Changing a minibinder against ribosomal protein bL9

The target is large ribosomal subunit protein bL9 from Pseudomonadota.

Target sequence: MEVILLEKVRNLGNLGDKVNVKPGYGRNYLIPESKAVFATPENIKLFEEKRAELEKKAQQSLAAAEQRAAKLNDTAVVISAQASDEGKLYGSIGPNEVKDALAAKSVEVSKREIVMPEGPIHSVGQYEIEIHVHSDVIAKVQVEITPAK

Starting binder: DEARLEVIFNILLNAAENGSEDSDEIFRYYEREARRNGPAFRYFRIFLRLRRERPNASPEELKREFIRLAQ

Here is the predicted structure of the unmutated complex.
Amino acid sequence: MEVILLEKVRNLGNLGDKVNVKPGYGRNYLIPESKAVFATPENIKLFEEKRAELEKKAQQSLAAAEQRAAKLNDTAVVISAQASDEGKLYGSIGPNEVKDALAAKSVEVSKREIVMPEGPIHSVGQYEIEIHVHSDVIAKVQVEITPAK
Amino acid sequence: DEARLEVIFNILLNAAENGSEDSDEIFRYYEREARRNGPAFRYFRIFLRLRRERPNASPEELKREFIRLAQ
């Protein structure tokens, strides 16, 4: 069956793509989840009437994310934590701690945007933490973990 | 996304009011599947409720309320 995508769908296509899918995938996932609509001539026309507006809003969202990422890329924070003489932390530094440190510098980031693929930090040092601001935009924040008394 | 919700509303309105064979098939799909959970079926139920509760509202008034309720 043919459908028009209303959003990017991983391994399938982008907003506005007309794609052919197995009927079960379309009728039991894509359409019920509002990820696509039937690619009928009338639906194609109705989508095309709004394509420019949808693309404009997607471009605006991307531009806003890039601007926010530029600020984040210039941001560095320091987190003091209890550590051994050898620099091992007694606890760990995860997304919550990074979020709180950024908030202290008046930089608002949600916990969900903070991605730590190797898990929490367990040692003092300097780290580069990814902030996934947008599906196509990743910022990197510099985080230094220093020993507290 | 408001713009995506606007496309969805226009498709549902056309399905309900256009007498074409394609529009009728789309409307029957949503009616048949209306008891299922999911954003599209939630949107269909909101659309039907608005049409029932506001039979004299303009398409633009219905669209505005649909977007408000669907968000």
């Amino acid at each position: 069956m043919e459908v028009i995508l209303l959003e990017k769908v991983r391994n399938l296509g982008n907003l506005g793509d007309k794609v052919n899918v197995k009927p079960g995938y379309g009728r039991n996932y894509l359409i019920p989840e509002s990820k696509a609509v039937f690619a009928t001539p009338e639906n194609i026309k109705l989508f095309e009437e709004k394509r420019a507006e949808l693309e404009k809003k997607a471009q605006q969202s991307l531009a806003a994310a890039e601007q926010r990422a530029a600020k984040l890329n210039d941001t560095a924070v320091v987190i003091s934590a209890q550590a051994s003489d050898e620099g091992k932390l007694y606890g760990s530094i995860g997304p919550n701690e990074v979020k709180d440190a950024l908030a202290a510098k008046s930089v608002e980031v949600s916990k969900r945007e903070i991605v730590m693929p190797e898990g929490p930090i367990h040692s003092v040092g300097q780290y580069e933490i990814e902030i996934h601001v947008h599906s196509d935009v990743i910022a990197k924040v510099q985080v230094e973990i220093t020993p507290a008394k | 996304d408001e713009a995506r919700l606007e496309v969805i509303f226009n498709i549902l309105l056309n399905a309900a009011e256009n007498g074409s064979e394609d529009s009728d098939e789309i409307f029957r799909y949503y009616e048949r599947e209306a008891r299922r959970n999911g954003p599209a079926f939630r949107y269909f139920r909101i659309f039907l409720r608005l049409r029932r509760e506001r039979p004299n509202a303009s398409p633009e008034e219905l669209k505005r309320e649909f977007i408000r309720l669907a968000q």

All structures and binding effects here are model predictions, so experiments might show something different.

1. Is Glu6Val/Tyr30Arg worth making in the binder? Probably not; binding is predicted to fall sharply. In the starting baseline, Glu6 forms a salt bridge with target Lys50, and Tyr30 grazes target Ile31. Valine cannot keep that bridge, but the variant has no reliable pose to show which change matters.

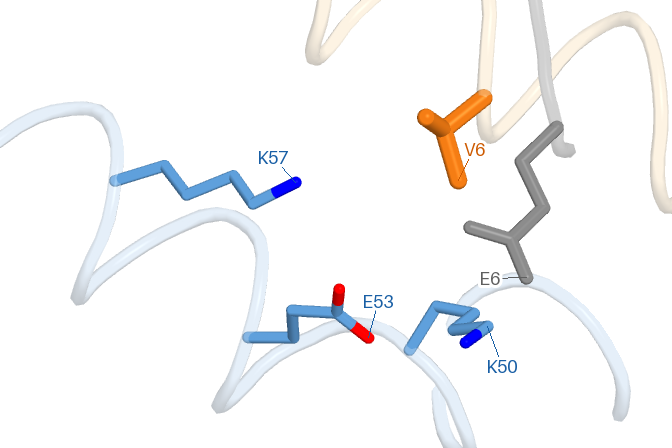
Glu6Val near target Lys50, Glu53 and Lys57, with the old side chain gray, the new orange and target residues blue. The close-ups each come from a single predicted structure, whose polar contacts are dashed; some don't hold up in repeat predictions, and the text doesn't count them.

2. Does the Glu6Tyr/Tyr29Met variant bind more strongly or more weakly? Much more weakly, by prediction. Binder Tyr29 lies against target Arg27, Ile31 and Phe38 and hydrogen-bonds to the Arg27 backbone. Methionine lacks both ring and hydroxyl, a plausible cost, although position 6 changes too and the variant cannot be placed confidently.

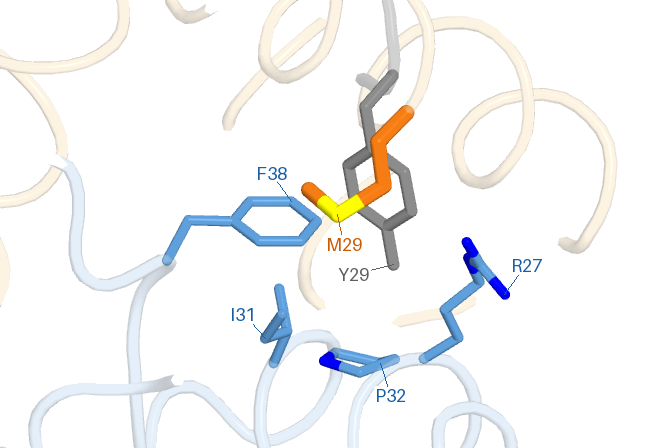
Tyr29Met beside target Arg27, Ile31 and Phe38.

3. If we make Asn10Asp/Tyr30Gln/Phe41Met, do we lose affinity? Yes, predicted affinity falls steeply. Binder Asn10 and Tyr30 only brush the target, while Phe41 rests on target Pro32. Aromatic rings suit proline's flat face, so losing this one may hurt, but no dependable pose emerges.

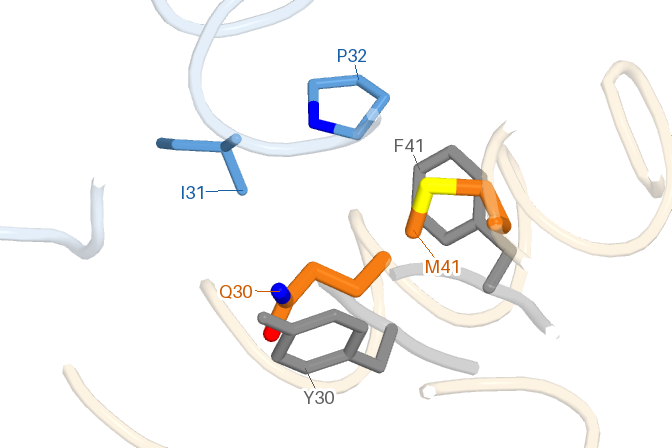
Tyr30Gln/Phe41Met near target Ile31 and Pro32.

4. Would Glu6Gln/Asn10Pro be worthwhile? Probably, yes; a large gain in binding is predicted. In the binder's first helix, Gln6 stays against target Lys50, giving up the salt bridge but removing a negative charge near target Glu53. Pro10 settles against target Leu46, which asparagine only skimmed. Binder Val7 gains target Phe47, while binder Ile8 and Asn14 lose contacts. Less repulsion and better nonpolar packing may both help. This becomes the baseline.

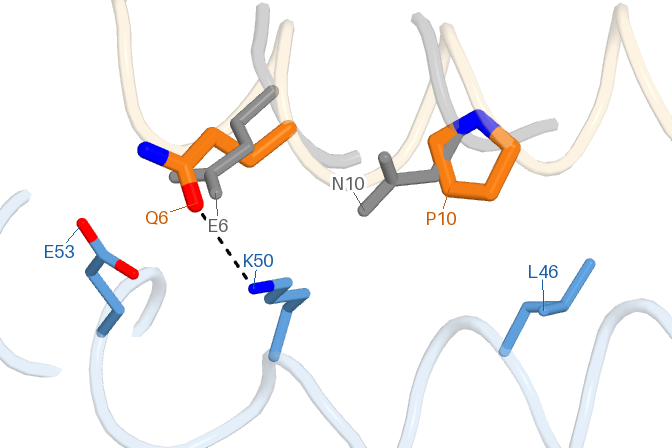
Glu6Gln/Asn10Pro beside target Leu46, Lys50 and Glu53.

5. Which word fits binding after Arg4Lys, stronger or weaker? Stronger, the prediction says. Like arginine, lysine meets target Leu6, forms a salt bridge with target Glu7 and hydrogen-bonds to the target's Ser34 backbone. Binder Ile8 and Asn14 regain target Leu6 and Leu46 respectively, so the smaller side chain may let the helix sit better. Lys4 joins the baseline.

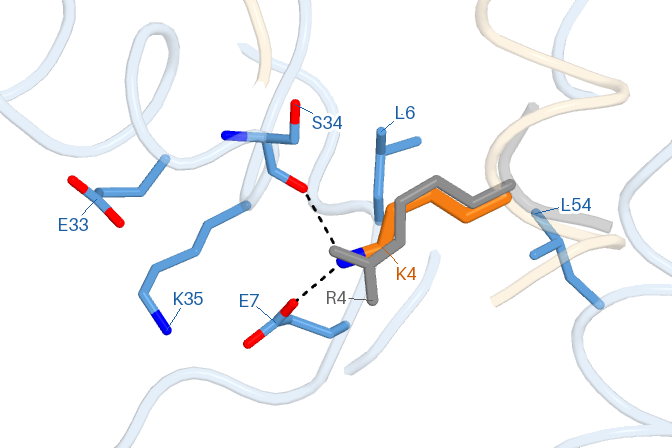
Arg4Lys beside target Leu6, Glu7 and Ser34.

6. Does Lys4Arg/Asp22Arg/Pro39His cost affinity? Yes, a large loss is predicted. Arg4 keeps the salt bridge, but both it and binder Ala40 lose hydrogen bonds to target Ser34. His39 gives up proline's contact with target Glu33. These losses may outweigh any relief at position 22, which still touches target Thr40 but no longer puts a negative charge near target Glu42.

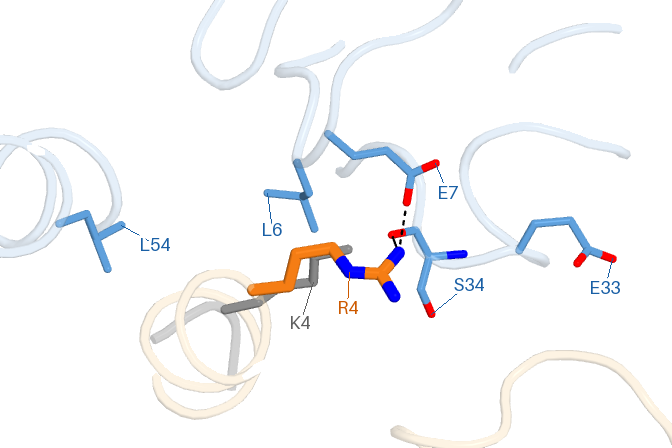
Lys4Arg beside target Leu6, Glu7 and Ser34.

7. Is Ser20Thr worth a try? Probably not; modelled binding drops sharply. Ser20, in a binder loop, grazes target Glu42, and threonine makes no lasting contact. So small a difference does not explain the drop.

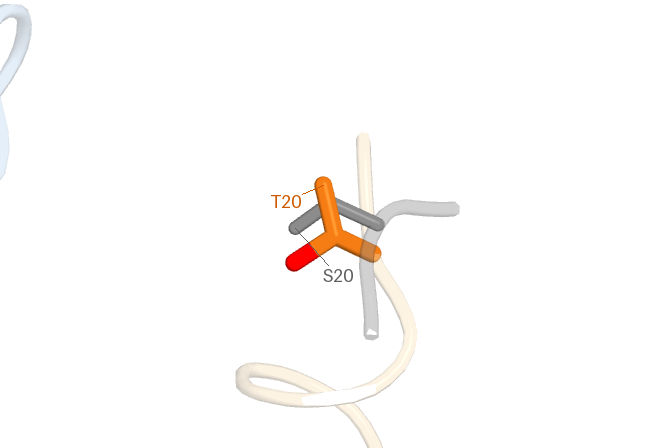
Ser20Thr, with the old binder laid onto the new pose.

8. Is binding stronger or weaker with Val7Ala/Tyr29Glu? It is predicted to be far weaker. Binder Val7 nestles among target Phe47, Lys50 and Leu54, where alanine would fill less space. Glutamate would replace the ring beside target Ile31 and Phe38 with a charge. Either could hurt, but the variant's placement is uncertain.

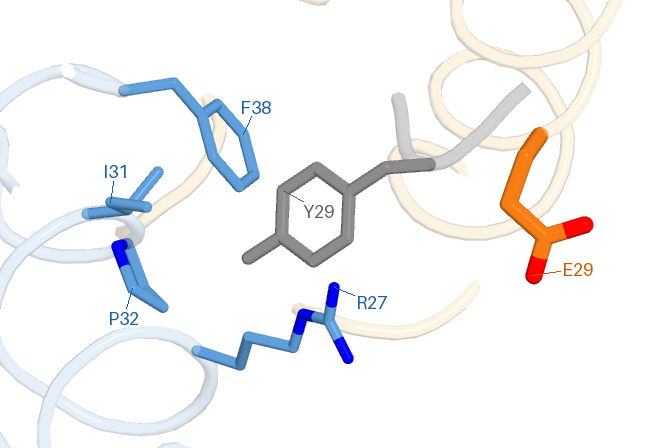
Tyr29Glu laid onto the earlier pose, near target Arg27, Ile31 and Phe38.

9. If we make Asn18Glu/Ala40Arg/Tyr43Arg, does affinity suffer? Yes, computed affinity falls a long way. Where asparagine brushed target Glu42, Glu18 brings a like charge. Arg40 still touches target Pro32 but loses alanine's backbone hydrogen bonds to target Pro32 and Ser34. Arg43 gains a bond to that serine, apparently too little to offset these costs and lost packing elsewhere.

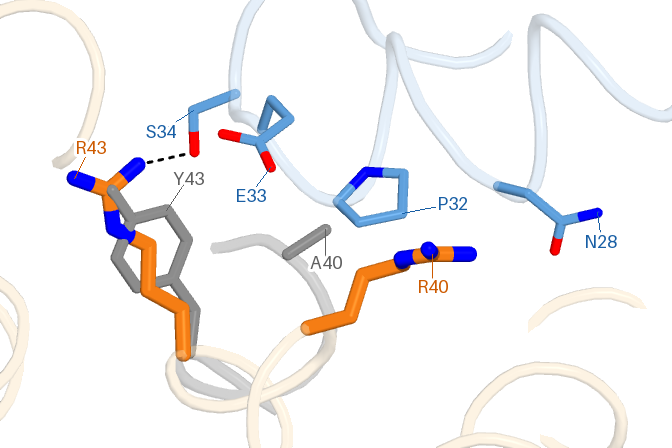
Ala40Arg/Tyr43Arg near target Pro32 and Ser34, with the old binder overlaid on the new pose.

10. Is Ser23Ala/Ile26Glu/Ala40Met worth making? Probably, yes; a gain in binding is expected. On the second helix, Glu26 keeps isoleucine's contact with target Phe38 and adds a hydrogen bond to target Asn43. On the third, Met40 extends packing from target Pro32 to Ile31 and Ser34, keeping the backbone bond to Pro32 but losing the one to Ser34. Position 23 has no steady contact before or after. The added bond and broader packing may each contribute, and all three changes enter the baseline.

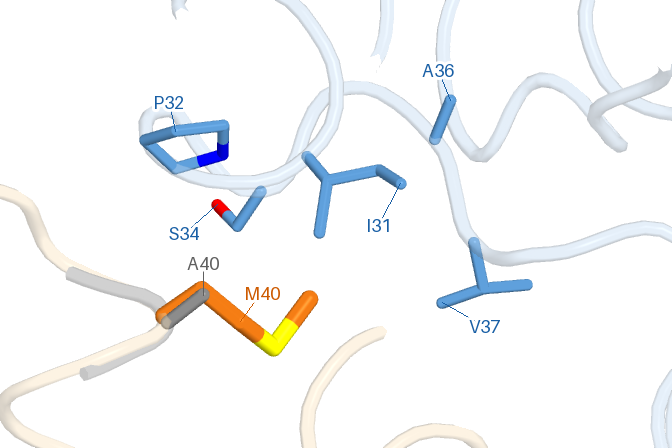
Ala40Met beside target Ile31, Pro32 and Ser34.

11. Does Pro10Leu/Tyr29Phe/Pro39Gly make binding stronger or weaker? Weaker, as modelled. Phe29 preserves tyrosine's packing but lacks the hydroxyl that bonds to the target's Arg27 backbone. Leu10 still meets target Leu46, and Gly39 trades contact with target Glu33 for a backbone bond to target Pro32. Binder Val7 and Ile11 also lose some packing, so the hydroxyl is only one possible cause.

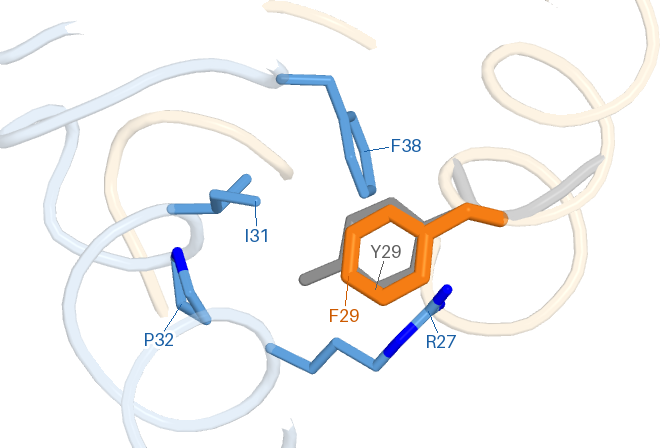
Tyr29Phe beside target Arg27, Ile31 and Phe38.

12. Do we give up affinity with Tyr29Leu/Met40Leu? Yes, a steep fall is predicted. Leu29 keeps packing against target Arg27 and Phe38 but loses target Ile31 and the hydrogen bond. Leu40 swaps packing against target Ser34 for a backbone bond to it, and binder Asp22 leaves target Thr40. Losing tyrosine is a likely cost, though this round does not isolate it.

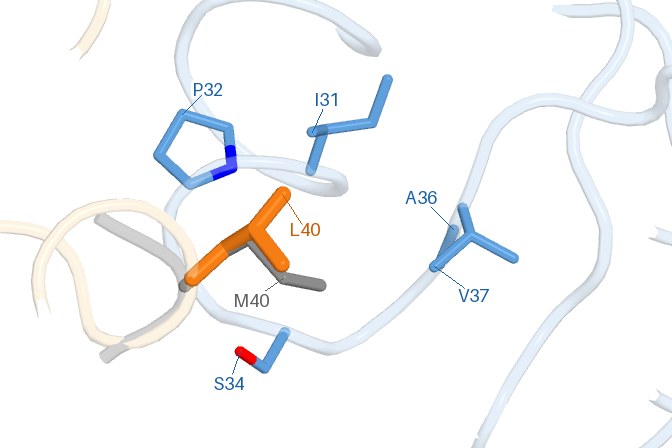
Met40Leu beside target Ile31, Pro32 and Ser34.

13. Would Val7Leu pay off? Not for binding; little difference is expected. Leucine keeps target Phe47 but loses target Lys50 and Leu54, and binder Ile11 leaves target Leu46. Binder Asn18 and Asp22 pick up target Glu42 and Pro41 respectively, perhaps compensating. The baseline keeps valine.

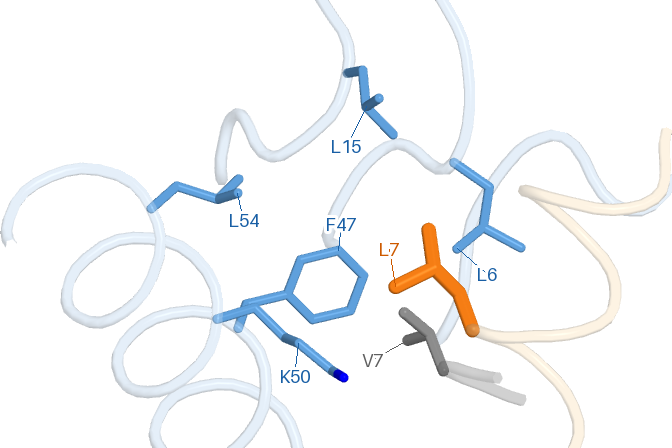
Val7Leu near target Phe47, Lys50 and Leu54.

14. Stronger or weaker with Tyr29Gln alone? Predicted binding is far weaker, and no trustworthy pose remains. Glutamine can donate a hydrogen bond but has no broad ring to lay against target Arg27, Ile31 and Phe38. This lone change suggests that binder Tyr29 is an anchor.

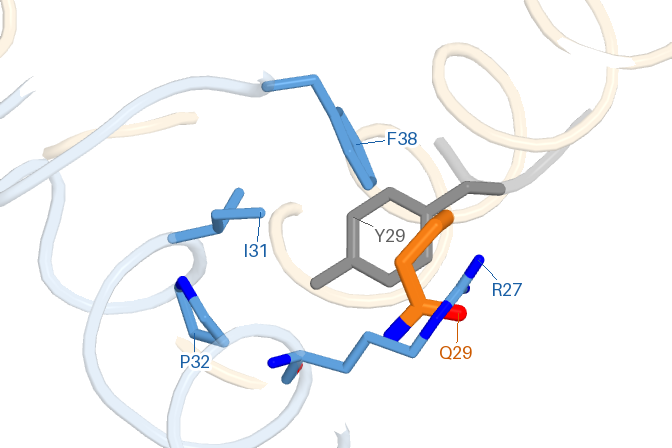
Tyr29Gln laid onto the earlier pose, near target Arg27, Ile31 and Phe38.

15. If we make Val7Met/Pro39Ile/Lys63Trp, do we lose affinity? Yes, a great deal in the prediction. The binder shifts, with Met7 losing valine's contacts and Ile39 losing target Glu33. Trp63, on the fourth helix, removes a positive charge near target Lys50 but finds no stable partner. Lost packing may outweigh that relief.

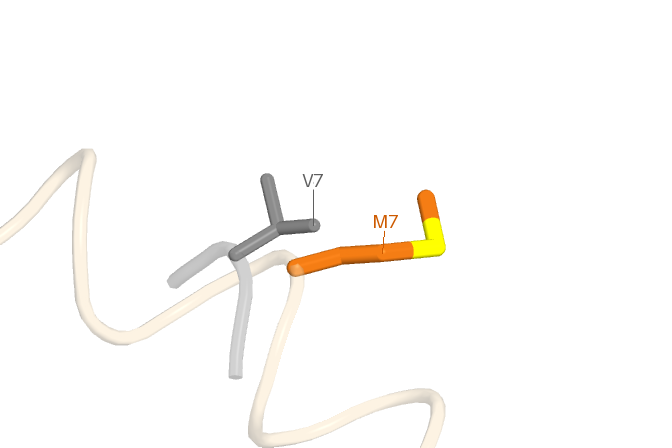
Val7Met, with the old binder laid onto the new pose.

16. Is Lys4Asn/Arg36Glu worth it? Probably not; binding is predicted to fall heavily. Short, neutral asparagine cannot replace lysine's salt bridge to target Glu7, and glutamate reverses the charge of a loop residue that hydrogen-bonds to target Asn28. Without a reliable pose, both explanations remain tentative.

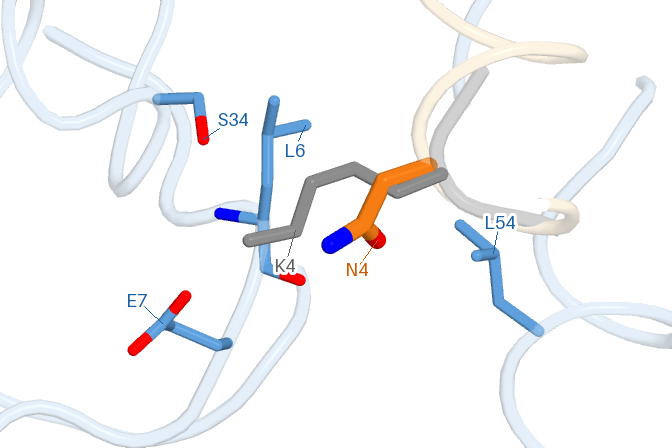
Lys4Asn laid onto the earlier pose, near target Leu6, Glu7 and Ser34.

17. Which describes binding with Pro39Phe, stronger or weaker? Much weaker, by prediction. Pro39 begins the binder's third helix and rests against target Glu33. Its compact, rigid ring may position the neighboring backbone in a way phenylalanine cannot, though the variant yields no convincing pose to check.

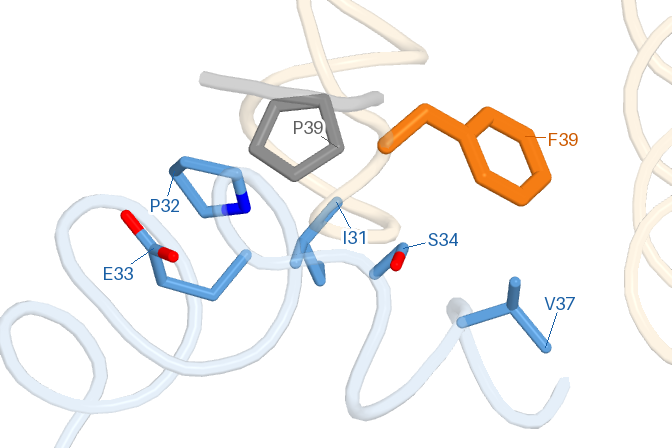
Pro39Phe laid onto the earlier pose, near target Pro32, Glu33 and Ser34.

The best design is the baseline from round 10, carrying Arg4Lys/Glu6Gln/Asn10Pro/Ser23Ala/Ile26Glu/Ala40Met. It has a confidently modelled interface and is predicted to bind far better than the start.

Final binder: DEAKLQVIFPILLNAAENGSEDADEEFRYYEREARRNGPMFRYFRIFLRLRRERPNASPEELKREFIRLAQ

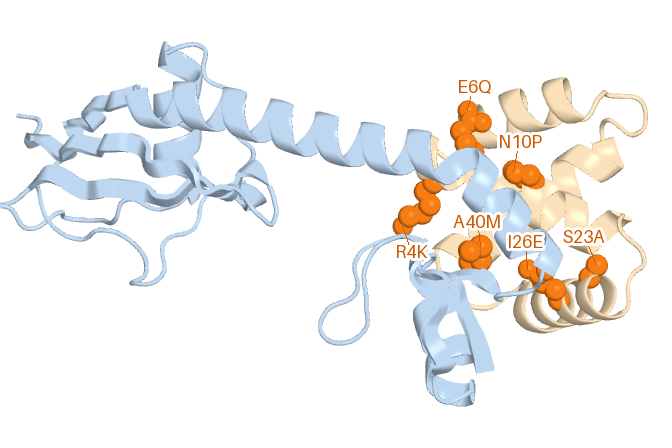
The final complex, with the target pale blue, the binder pale orange and side chains that differ from the start as orange spheres.

On the binder's first helix, the predictions favor lysine at position 4, facing target Glu7, and neutral Gln6 together with Pro10, facing target Lys50 and Leu46. Nonpolar Val7, Ile8 and Ile11 cover the target surface around Leu6, Val37, Leu46 and Phe47, with leucine about as good at position 7.

On the second helix, they favor tyrosine at position 29, offering a ring for target Ile31 and Phe38 and a hydroxyl for the target's Arg27 backbone. On the third, they favor compact Pro39, followed by nonpolar Met40 and Phe41 around target Pro32. Met40 and the hydrogen-bonding Glu26 are supported only as a set with Ala23.

The predictions argue most clearly against replacing binder Tyr29 or Pro39, and against threonine at position 20. Combined changes also caution against removing the positive charges at binder positions 4 and 36, adding an acid at position 18 near target Glu42, or losing position 40's backbone bond to target Pro32.